# Nanobody variants against a MAGI-1 PDZ domain

A phenylalanine set between two glycines marks a loop at the binding site of the target, a PDZ domain of rat MAGI-1 (membrane-associated guanylate kinase, WW and PDZ domain-containing protein 1). The binder is a 123-residue nanobody. All structures and outcomes here are computed predictions, not measurements.

Target sequence: DIFLWRKETGFGFRILGGNEPGEPIYIGHIVPLGAADTDGRLRSGDELICVDGTPVIGKSHQLVVQLMQQAAKQGHVNLTVRR

Starting nanobody: QLQLVESGGGLVQAGGSLRLSCTASGFANTLGWFRQGPGKEREFVASISRSGGSTNYADSVKGRFTISRDNAKNTLYLQMNSLKSEDTAVYYCAAVTIRRKPSDFYYDVEIYWGKGTRVTVSS

Predicted structure:
Amino acid sequence: DIFLWRKETGFGFRILGGNEPGEPIYIGHIVPLGAADTDGRLRSGDELICVDGTPVIGKSHQLVVQLMQQAAKQGHVNLTVRR
Amino acid sequence: QLQLVESGGGLVQAGGSLRLSCTASGFANTLGWFRQGPGKEREFVASISRSGGSTNYADSVKGRFTISRDNAKNTLYLQMNSLKSEDTAVYYCAAVTIRRKPSDFYYDVEIYWGKGTRVTVSS
């Protein structure tokens, strides 16, 4: 798991994928000096498989955005990725 | 176009101290320091939020380096204490500005870099 506190640029990474059936959800651009960047464990292209205990394999982009918005409201997130 | 000018680098004995400065030509959200040692990739050193309330440090400098900023002067500082030969590097100032907020968890940004200032720690 990768734990991130929300910082002044959010969590500092973009969510891509999950727009067609079976398309993986993955990490896009990582914001320089943002939460993800300063933590250092996330890389662009990592497949996102779990958000705050909710599996996201096979799920839509919209669901993942909703999970990330909830995480932003609570101020932190746990992520699981695979490379 | 945001411009960043570093100063304060130089030659210092191991165990010594040095203070780096970086003056920005305008507003920036997050400011930070990176460094690149001989034969190494550029690595994160420290960052500080606009308010100064959120700071981050690389493990290798934690407890020895202190990042701070003076928003009235648009100036970023790095106080480096207990310097080691491993701290020898070109130190780069970086600034992040928010361009837009497409969501609550991801912001579009611009990043600006200074030209760097050289720090040499002799043993």

Numbering is sequential along each chain and follows no antibody scheme. Each round mutates the baseline, the best design so far, and is compared with it.

## Round 1

After threonine 30 to aspartate and glycine 53 to serine, the interface is predicted to be less stable. Binder Thr30 hydrogen-bonds to target Glu8 and rests against target Leu33, while binder Gly53 makes no lasting contact. The variant cannot be placed reliably. Repulsion between aspartate and Glu8 is a plausible cause, but the mutations are not tested separately.

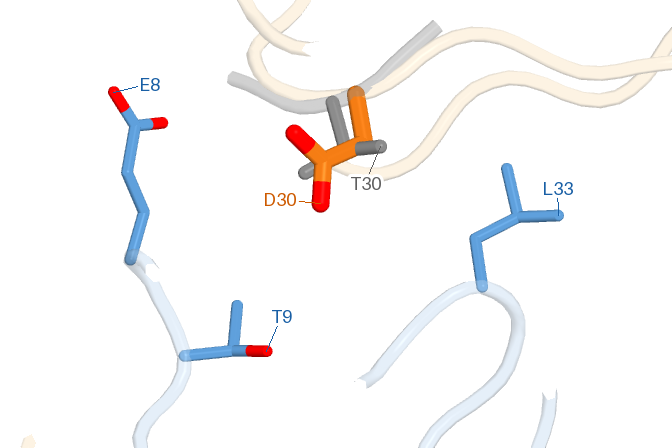
Threonine 30 to aspartate, with the old side chain gray, the new one orange, and target Glu8, Thr9 and Leu33 blue. Dashes in these pictures mark polar contacts in a single prediction; the description keeps to bonds found in a majority of the models.

## Round 2

With phenylalanine 105 to tyrosine in place, the target is predicted to be engaged better than by the baseline. Both residues form a backbone hydrogen bond with target Phe11 and pack against Phe11 and Met68. Tyrosine gives up Val65 and Gln69 on the target helix but reaches strand residue Ile15 and hydrogen-bonds to its backbone. The added hydroxyl probably anchors the ring within this largely nonpolar pocket. The mutation is carried forward.

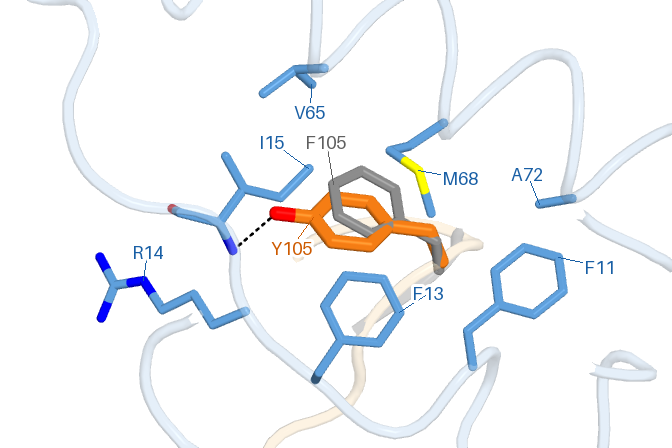
Phenylalanine 105 to tyrosine among target residues including Phe11, Ile15, Val65 and Met68.

## Round 3

If the binder acquires serine 47 to glycine and isoleucine 98 to valine, the complex is expected to be less stable. Binder Ser47 grazes target Leu33 and Thr38, and binder Ile98 grazes target Glu8 and Thr9. The smaller replacements lose these contacts, although binder Tyr107 gains one with target Gly10. Thinner packing at either position may be responsible.

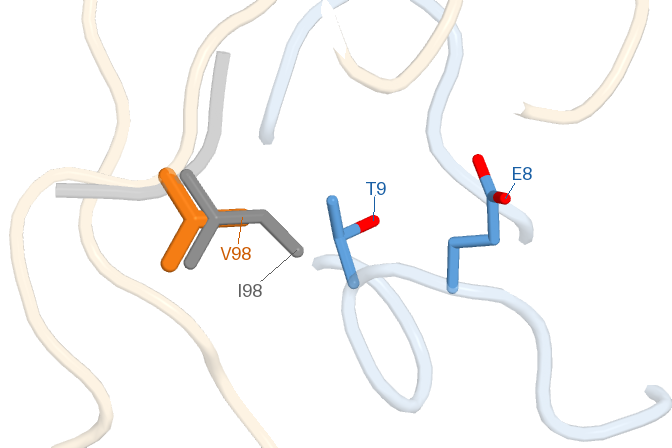
Isoleucine 98 to valine beside target Glu8 and Thr9.

## Round 4

Tyrosine 106 to serine is predicted to weaken binding greatly. Binder Tyr106 lies across target strand residues Phe13, Arg14 and His29 and loop residue Val31. With serine, no dependable binding arrangement emerges, probably because so short a side chain cannot cover this broad patch.

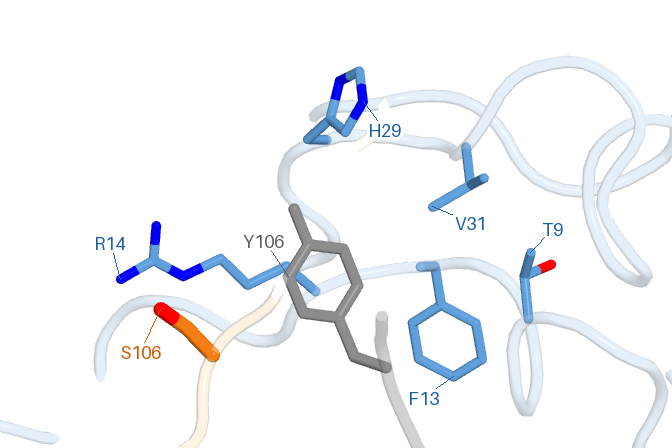
Tyrosine 106 to serine, laid onto the baseline pose near target Phe13, Arg14, His29 and Val31.

## Round 5

If the binder undergoes tyrosine 107 to arginine, the complex is expected to form less readily. Binder Tyr107 hydrogen-bonds to Arg6 and packs against Glu8 and Thr9 in the target loop. Arginine gains a backbone hydrogen bond with Thr9 but brings positive charge close to Arg6, and binder Val109 loses contact with Thr9. Repulsion and lost ring packing may outweigh the new bond.

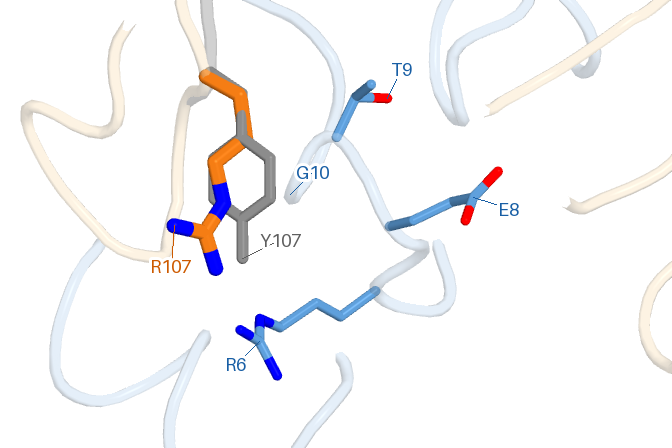
Tyrosine 107 to arginine with target Arg6, Glu8, Thr9 and Gly10.

## Round 6

The computed verdict on glycine 32 to tyrosine is strongly detrimental. Binder Gly32 only brushes target Leu33, and the variant has no reliable placement. Leu33 is already surrounded by binder Thr30, Phe34, Phe44 and Val96, so there may be no room for another ring.

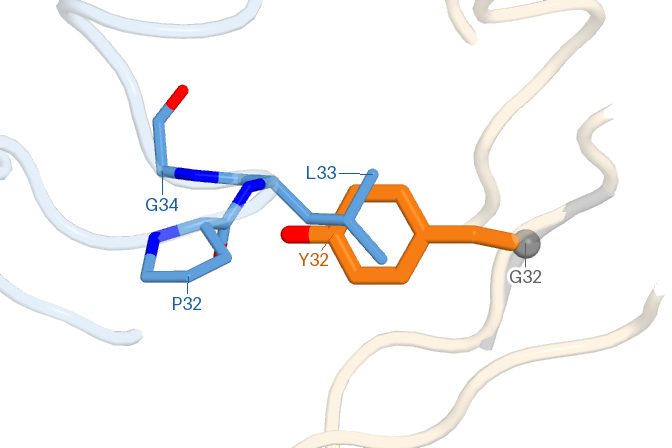
Glycine 32 to tyrosine, overlaid on the baseline pose beside target Pro32, Leu33 and Gly34.

## Round 7

The modelled interface after tyrosine 106 to histidine is less stable. Histidine keeps the packing against target Phe13 and Arg14 but loses His29 and Val31. The penalty is milder than with serine, suggesting that a smaller ring does part of the work of tyrosine.

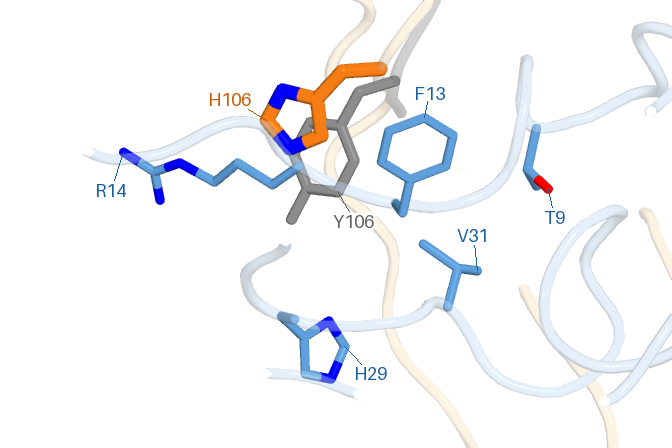
Tyrosine 106 to histidine with target Phe13, Arg14, His29 and Val31.

## Round 8

With serine 103 to tyrosine and tyrosine 105 to isoleucine, predicted engagement is far worse than in the baseline. Binder position 103 skims target Gln69 either way. Isoleucine packs only against the target helix, at Val65, Met68 and Gln69, and loses the hydrogen bonds to Phe11 and Ile15. Binder Asp104 also loses its bond to target Arg6, and binder Tyr106 leaves target Phe13 and His29. The branched side chain may seat the whole loop poorly, although its effect is not isolated.

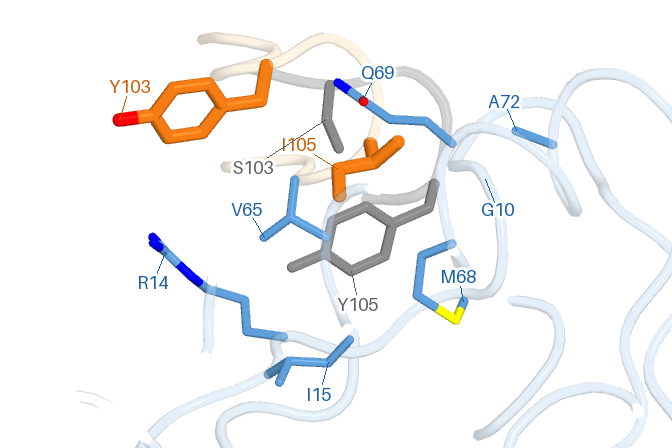
Tyrosine 105 to isoleucine and serine 103 to tyrosine, with target Ile15, Val65, Met68 and Gln69.

## Round 9

On acquiring tyrosine 105 to tryptophan and tyrosine 106 to aspartate, the binder is expected to form a far less stable complex. The two tyrosines occupy the target's Phe11 pocket and the adjacent strand surface, and without them the binder's position is uncertain. Tryptophan may be too bulky and aspartate too small and polar, but their contributions cannot be separated.

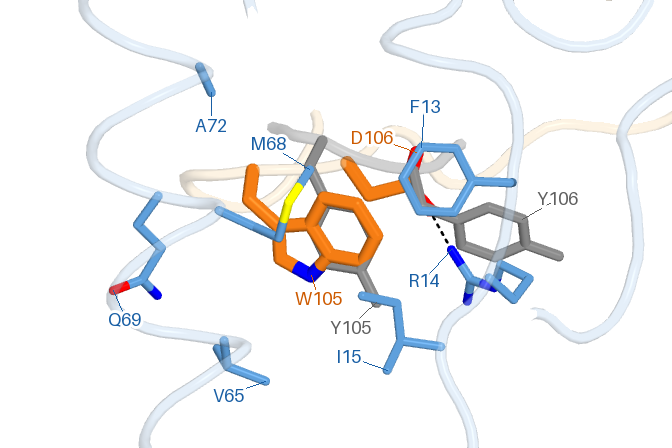
Tyrosine 105 to tryptophan and tyrosine 106 to aspartate near target Phe13, Arg14, Ile15 and Met68.

## Round 10

Threonine 30 to glutamine together with tyrosine 105 to lysine is predicted to weaken binding sharply. Binder Thr30 hydrogen-bonds to target Glu8, and binder Tyr105 sits among target Phe11, Ile15 and Met68. The variant yields no trustworthy arrangement. Burying lysine's charge in a nonpolar pocket is probably costly, and the longer glutamine may also contribute.

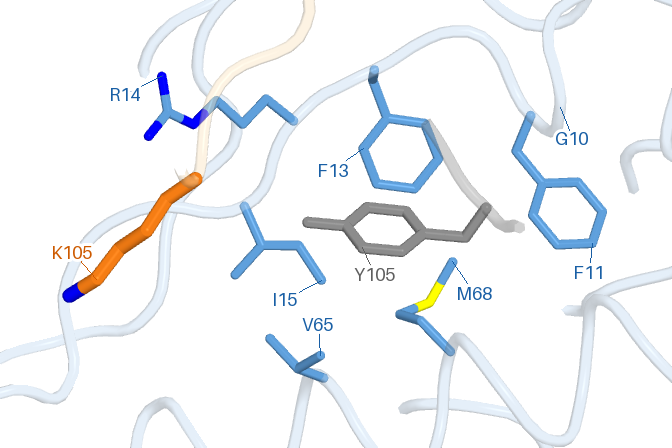
Tyrosine 105 to lysine, superimposed on the baseline pose with target Phe11, Ile15, Val65 and Met68.

## Round 11

With proline 102 to valine, the complex is predicted to form more readily. Neither residue contacts the target consistently. Nearby, binder Ser103 gains a hydrogen bond to target Gln69, and binder Tyr107 trades packing against target Glu8 for Gly10. Proline restricts the backbone, so its removal may let the loop settle more favorably. Val102 joins Tyr105 in the baseline.

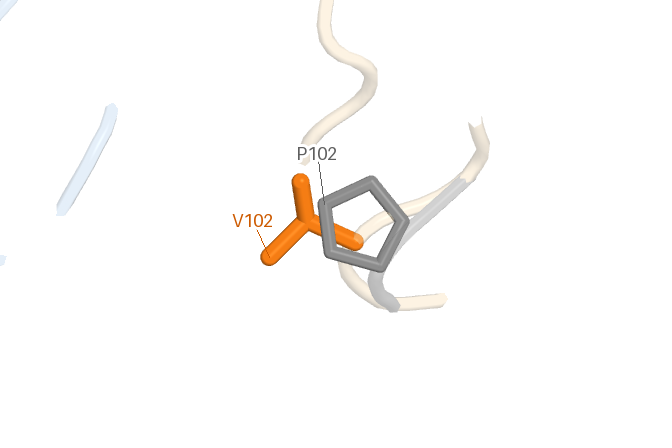
Proline 102 to valine, with no target residue close enough to be drawn.

## Round 12

Tyrosine 106 to asparagine is computed to be highly detrimental. Asparagine only grazes target Phe13 and Arg14 and no longer reaches His29 or Val31. Binder Tyr105 also loses its packing and hydrogen bond at target Ile15 and touches Gln69 instead, while binder Ser103 loses its bond to Gln69. The ring at 106 therefore appears to help position its neighbors.

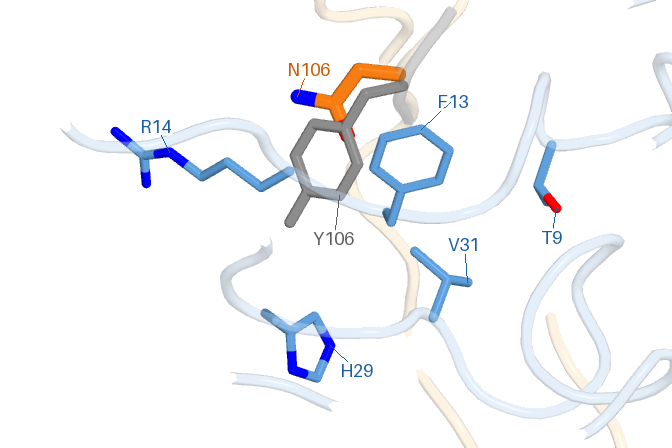
Tyrosine 106 to asparagine with target Phe13, Arg14, His29 and Val31.

## Round 13

After threonine 30 to tyrosine and serine 49 to arginine, the predicted interface is far less stable. Binder Tyr30 packs against target Glu8 and Leu33 but lacks threonine's hydrogen bond to Glu8. Binder Arg49 hardly reaches Glu8, which serine packs against. Binder Ser54 also loses its bond to target Lys7. New contacts from binder Val96 to target Pro32 and from binder Tyr107 to target Thr9 apparently do not compensate.

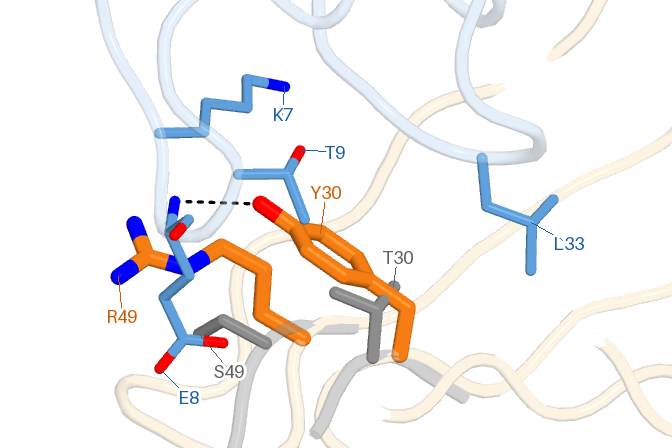
Threonine 30 to tyrosine and serine 49 to arginine beside target Lys7, Glu8, Thr9 and Leu33.

## Round 14

With serine 49 to arginine alone, modelled engagement is far worse than in the baseline. Serine sits against target Glu8, whereas the arginine variant cannot be positioned with confidence. Although Glu8 is acidic, target Arg6 and Lys7 lie beside it and may repel the new charge. This mutation could account for the previous round, leaving the effect of binder Tyr30 unresolved.

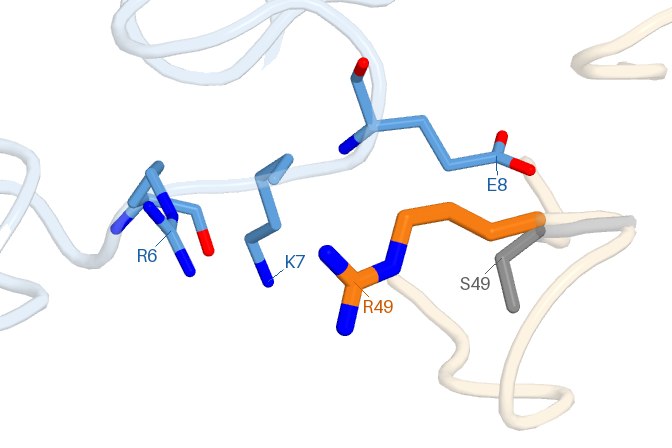
Serine 49 to arginine, laid onto the baseline pose near target Arg6, Lys7 and Glu8.

## Round 15

If the binder acquires isoleucine 111 to valine, the complex is expected to be about as stable as before. Both side chains rest against target Pro32, so isoleucine's extra carbon seems to add little. The baseline keeps isoleucine.

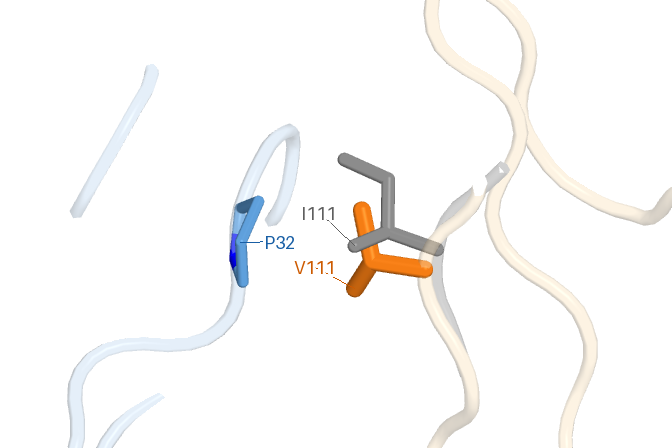
Isoleucine 111 to valine beside target Pro32.

## Round 16

Serine 49 to tyrosine is predicted to leave binding essentially unchanged. The ring keeps contact with target Glu8 and adds Lys7, and binder Ser51 gains a backbone hydrogen bond to Glu8. The contacts do not explain why no benefit follows. Tolerance of tyrosine does suggest that arginine's penalty is not a matter of size alone. Serine is retained.

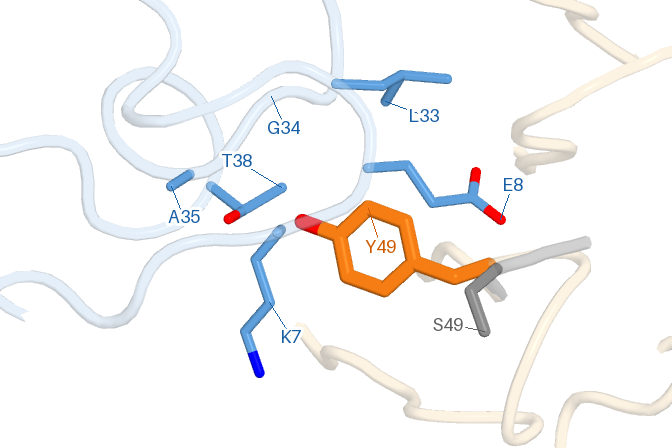
Serine 49 to tyrosine with target Lys7, Glu8, Leu33 and Thr38.

## Round 17

If the binder undergoes valine 109 to aspartate, the complex is predicted to form less readily. Aspartate keeps valine's contact with target Val31 and adds a hydrogen bond to His29. Binder Val96 and Tyr107 gain contacts with target Pro32 and Thr9, respectively, while binder Ser54 loses its bond to target Lys7. Stripping water from a carboxylate beside nonpolar Val31 may cost more than these gains return.

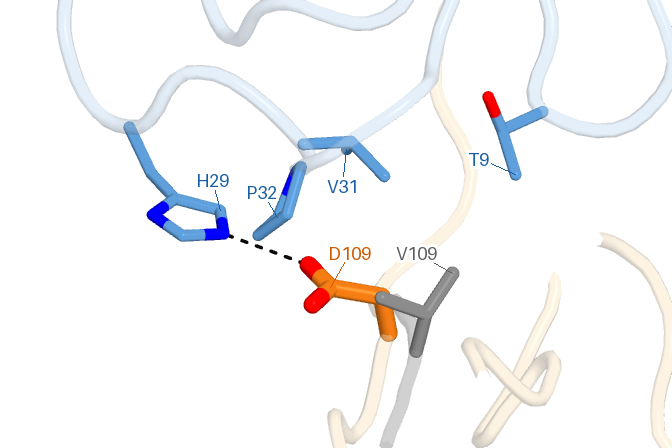
Valine 109 to aspartate with target Thr9, His29, Val31 and Pro32.

## Round 18

The computed verdict on leucine 31 to methionine with asparagine 56 to aspartate is beneficial. Binder position 31 lightly touches target Leu33 before and after. Binder Asp56 keeps asparagine's packing against target Thr38 and adds a salt bridge with Lys7. This charge pairing is the likelier explanation, although neither mutation is tested alone. Both are carried forward.

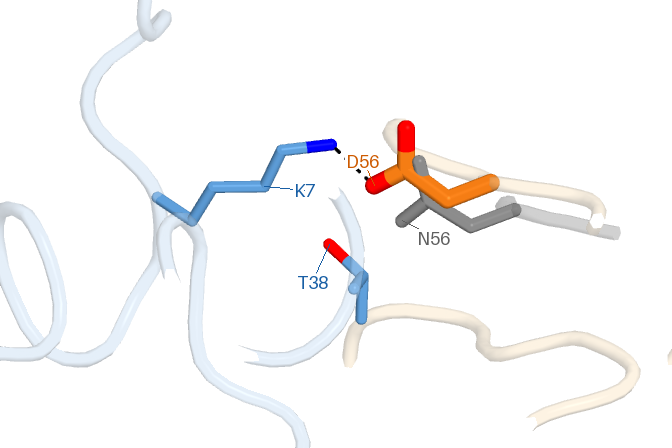
Asparagine 56 to aspartate with target Lys7 and Thr38.

## Round 19

The modelled interface after aspartate 56 to asparagine and tyrosine 107 to serine is far less stable. Asparagine still touches target Thr38 but forfeits the salt bridge with Lys7. Serine keeps contact with target Thr9 and adds a backbone hydrogen bond there, but loses the packing against Gly10. The missing charge and the missing ring may both matter.

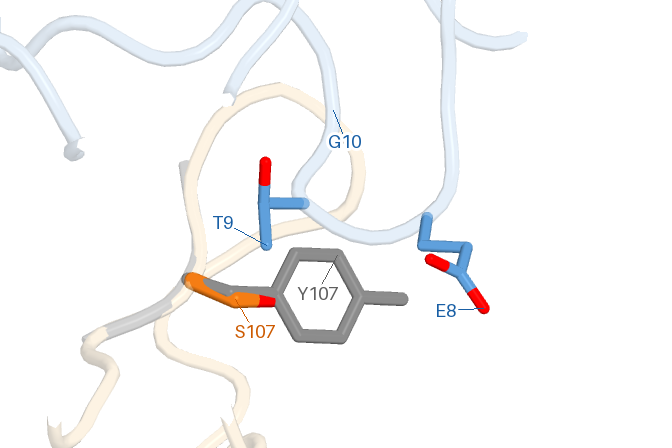
Tyrosine 107 to serine beside target Glu8, Thr9 and Gly10.

## The best design

The round 18 variant ranks highest and is predicted to bind far better than the start. It carries leucine 31 to methionine, asparagine 56 to aspartate, proline 102 to valine and phenylalanine 105 to tyrosine. Its interface is modelled with confidence, although binder Arg100 lies near the like charge of target Arg14.

Final sequence: QLQLVESGGGLVQAGGSLRLSCTASGFANTMGWFRQGPGKEREFVASISRSGGSTDYADSVKGRFTISRDNAKNTLYLQMNSLKSEDTAVYYCAAVTIRRKVSDYYYDVEIYWGKGTRVTVSS

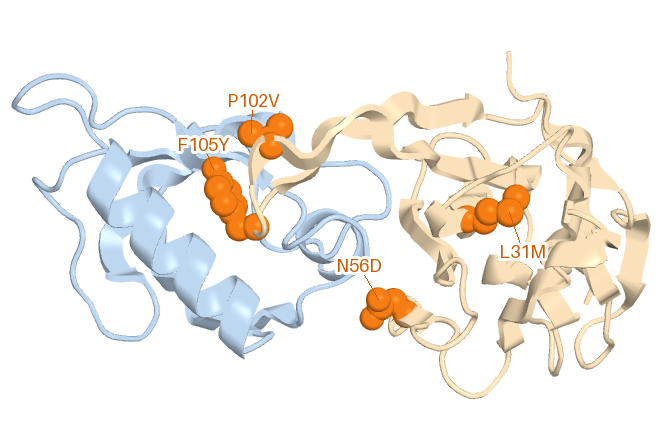
The final complex, with the target pale blue, the binder pale orange and side chains that differ from the start as orange spheres.

## What this target wants from a binder

The predictions favor three consecutive binder tyrosines. Tyr105 fills the pocket at target Phe11 and Met68 and hydrogen-bonds to the Ile15 backbone. Tyr106 covers target Phe13, Arg14, His29 and Val31, and Tyr107 lies along target Thr9 and Gly10. Valine is preferred to proline at binder position 102, probably through loop geometry.

Around this core, the predictions favor threonine at binder position 30 to bond with target Glu8, and aspartate at 56, introduced alongside Met31, to pair with target Lys7. Nonpolar binder residues at 34, 44, 96, 109 and 111 cover the target loop from Val31 to Leu33. Binder position 49 accepts serine or tyrosine, and 111 accepts isoleucine or valine.

The predictions disfavor smaller side chains at binder position 106, a bulky ring at 32, arginine at 49 or 107, and aspartate at 109. Trimming 47 and 98 together is also unfavorable. An added hydrogen bond does not appear to make up for lost aromatic packing or a poorly placed charge.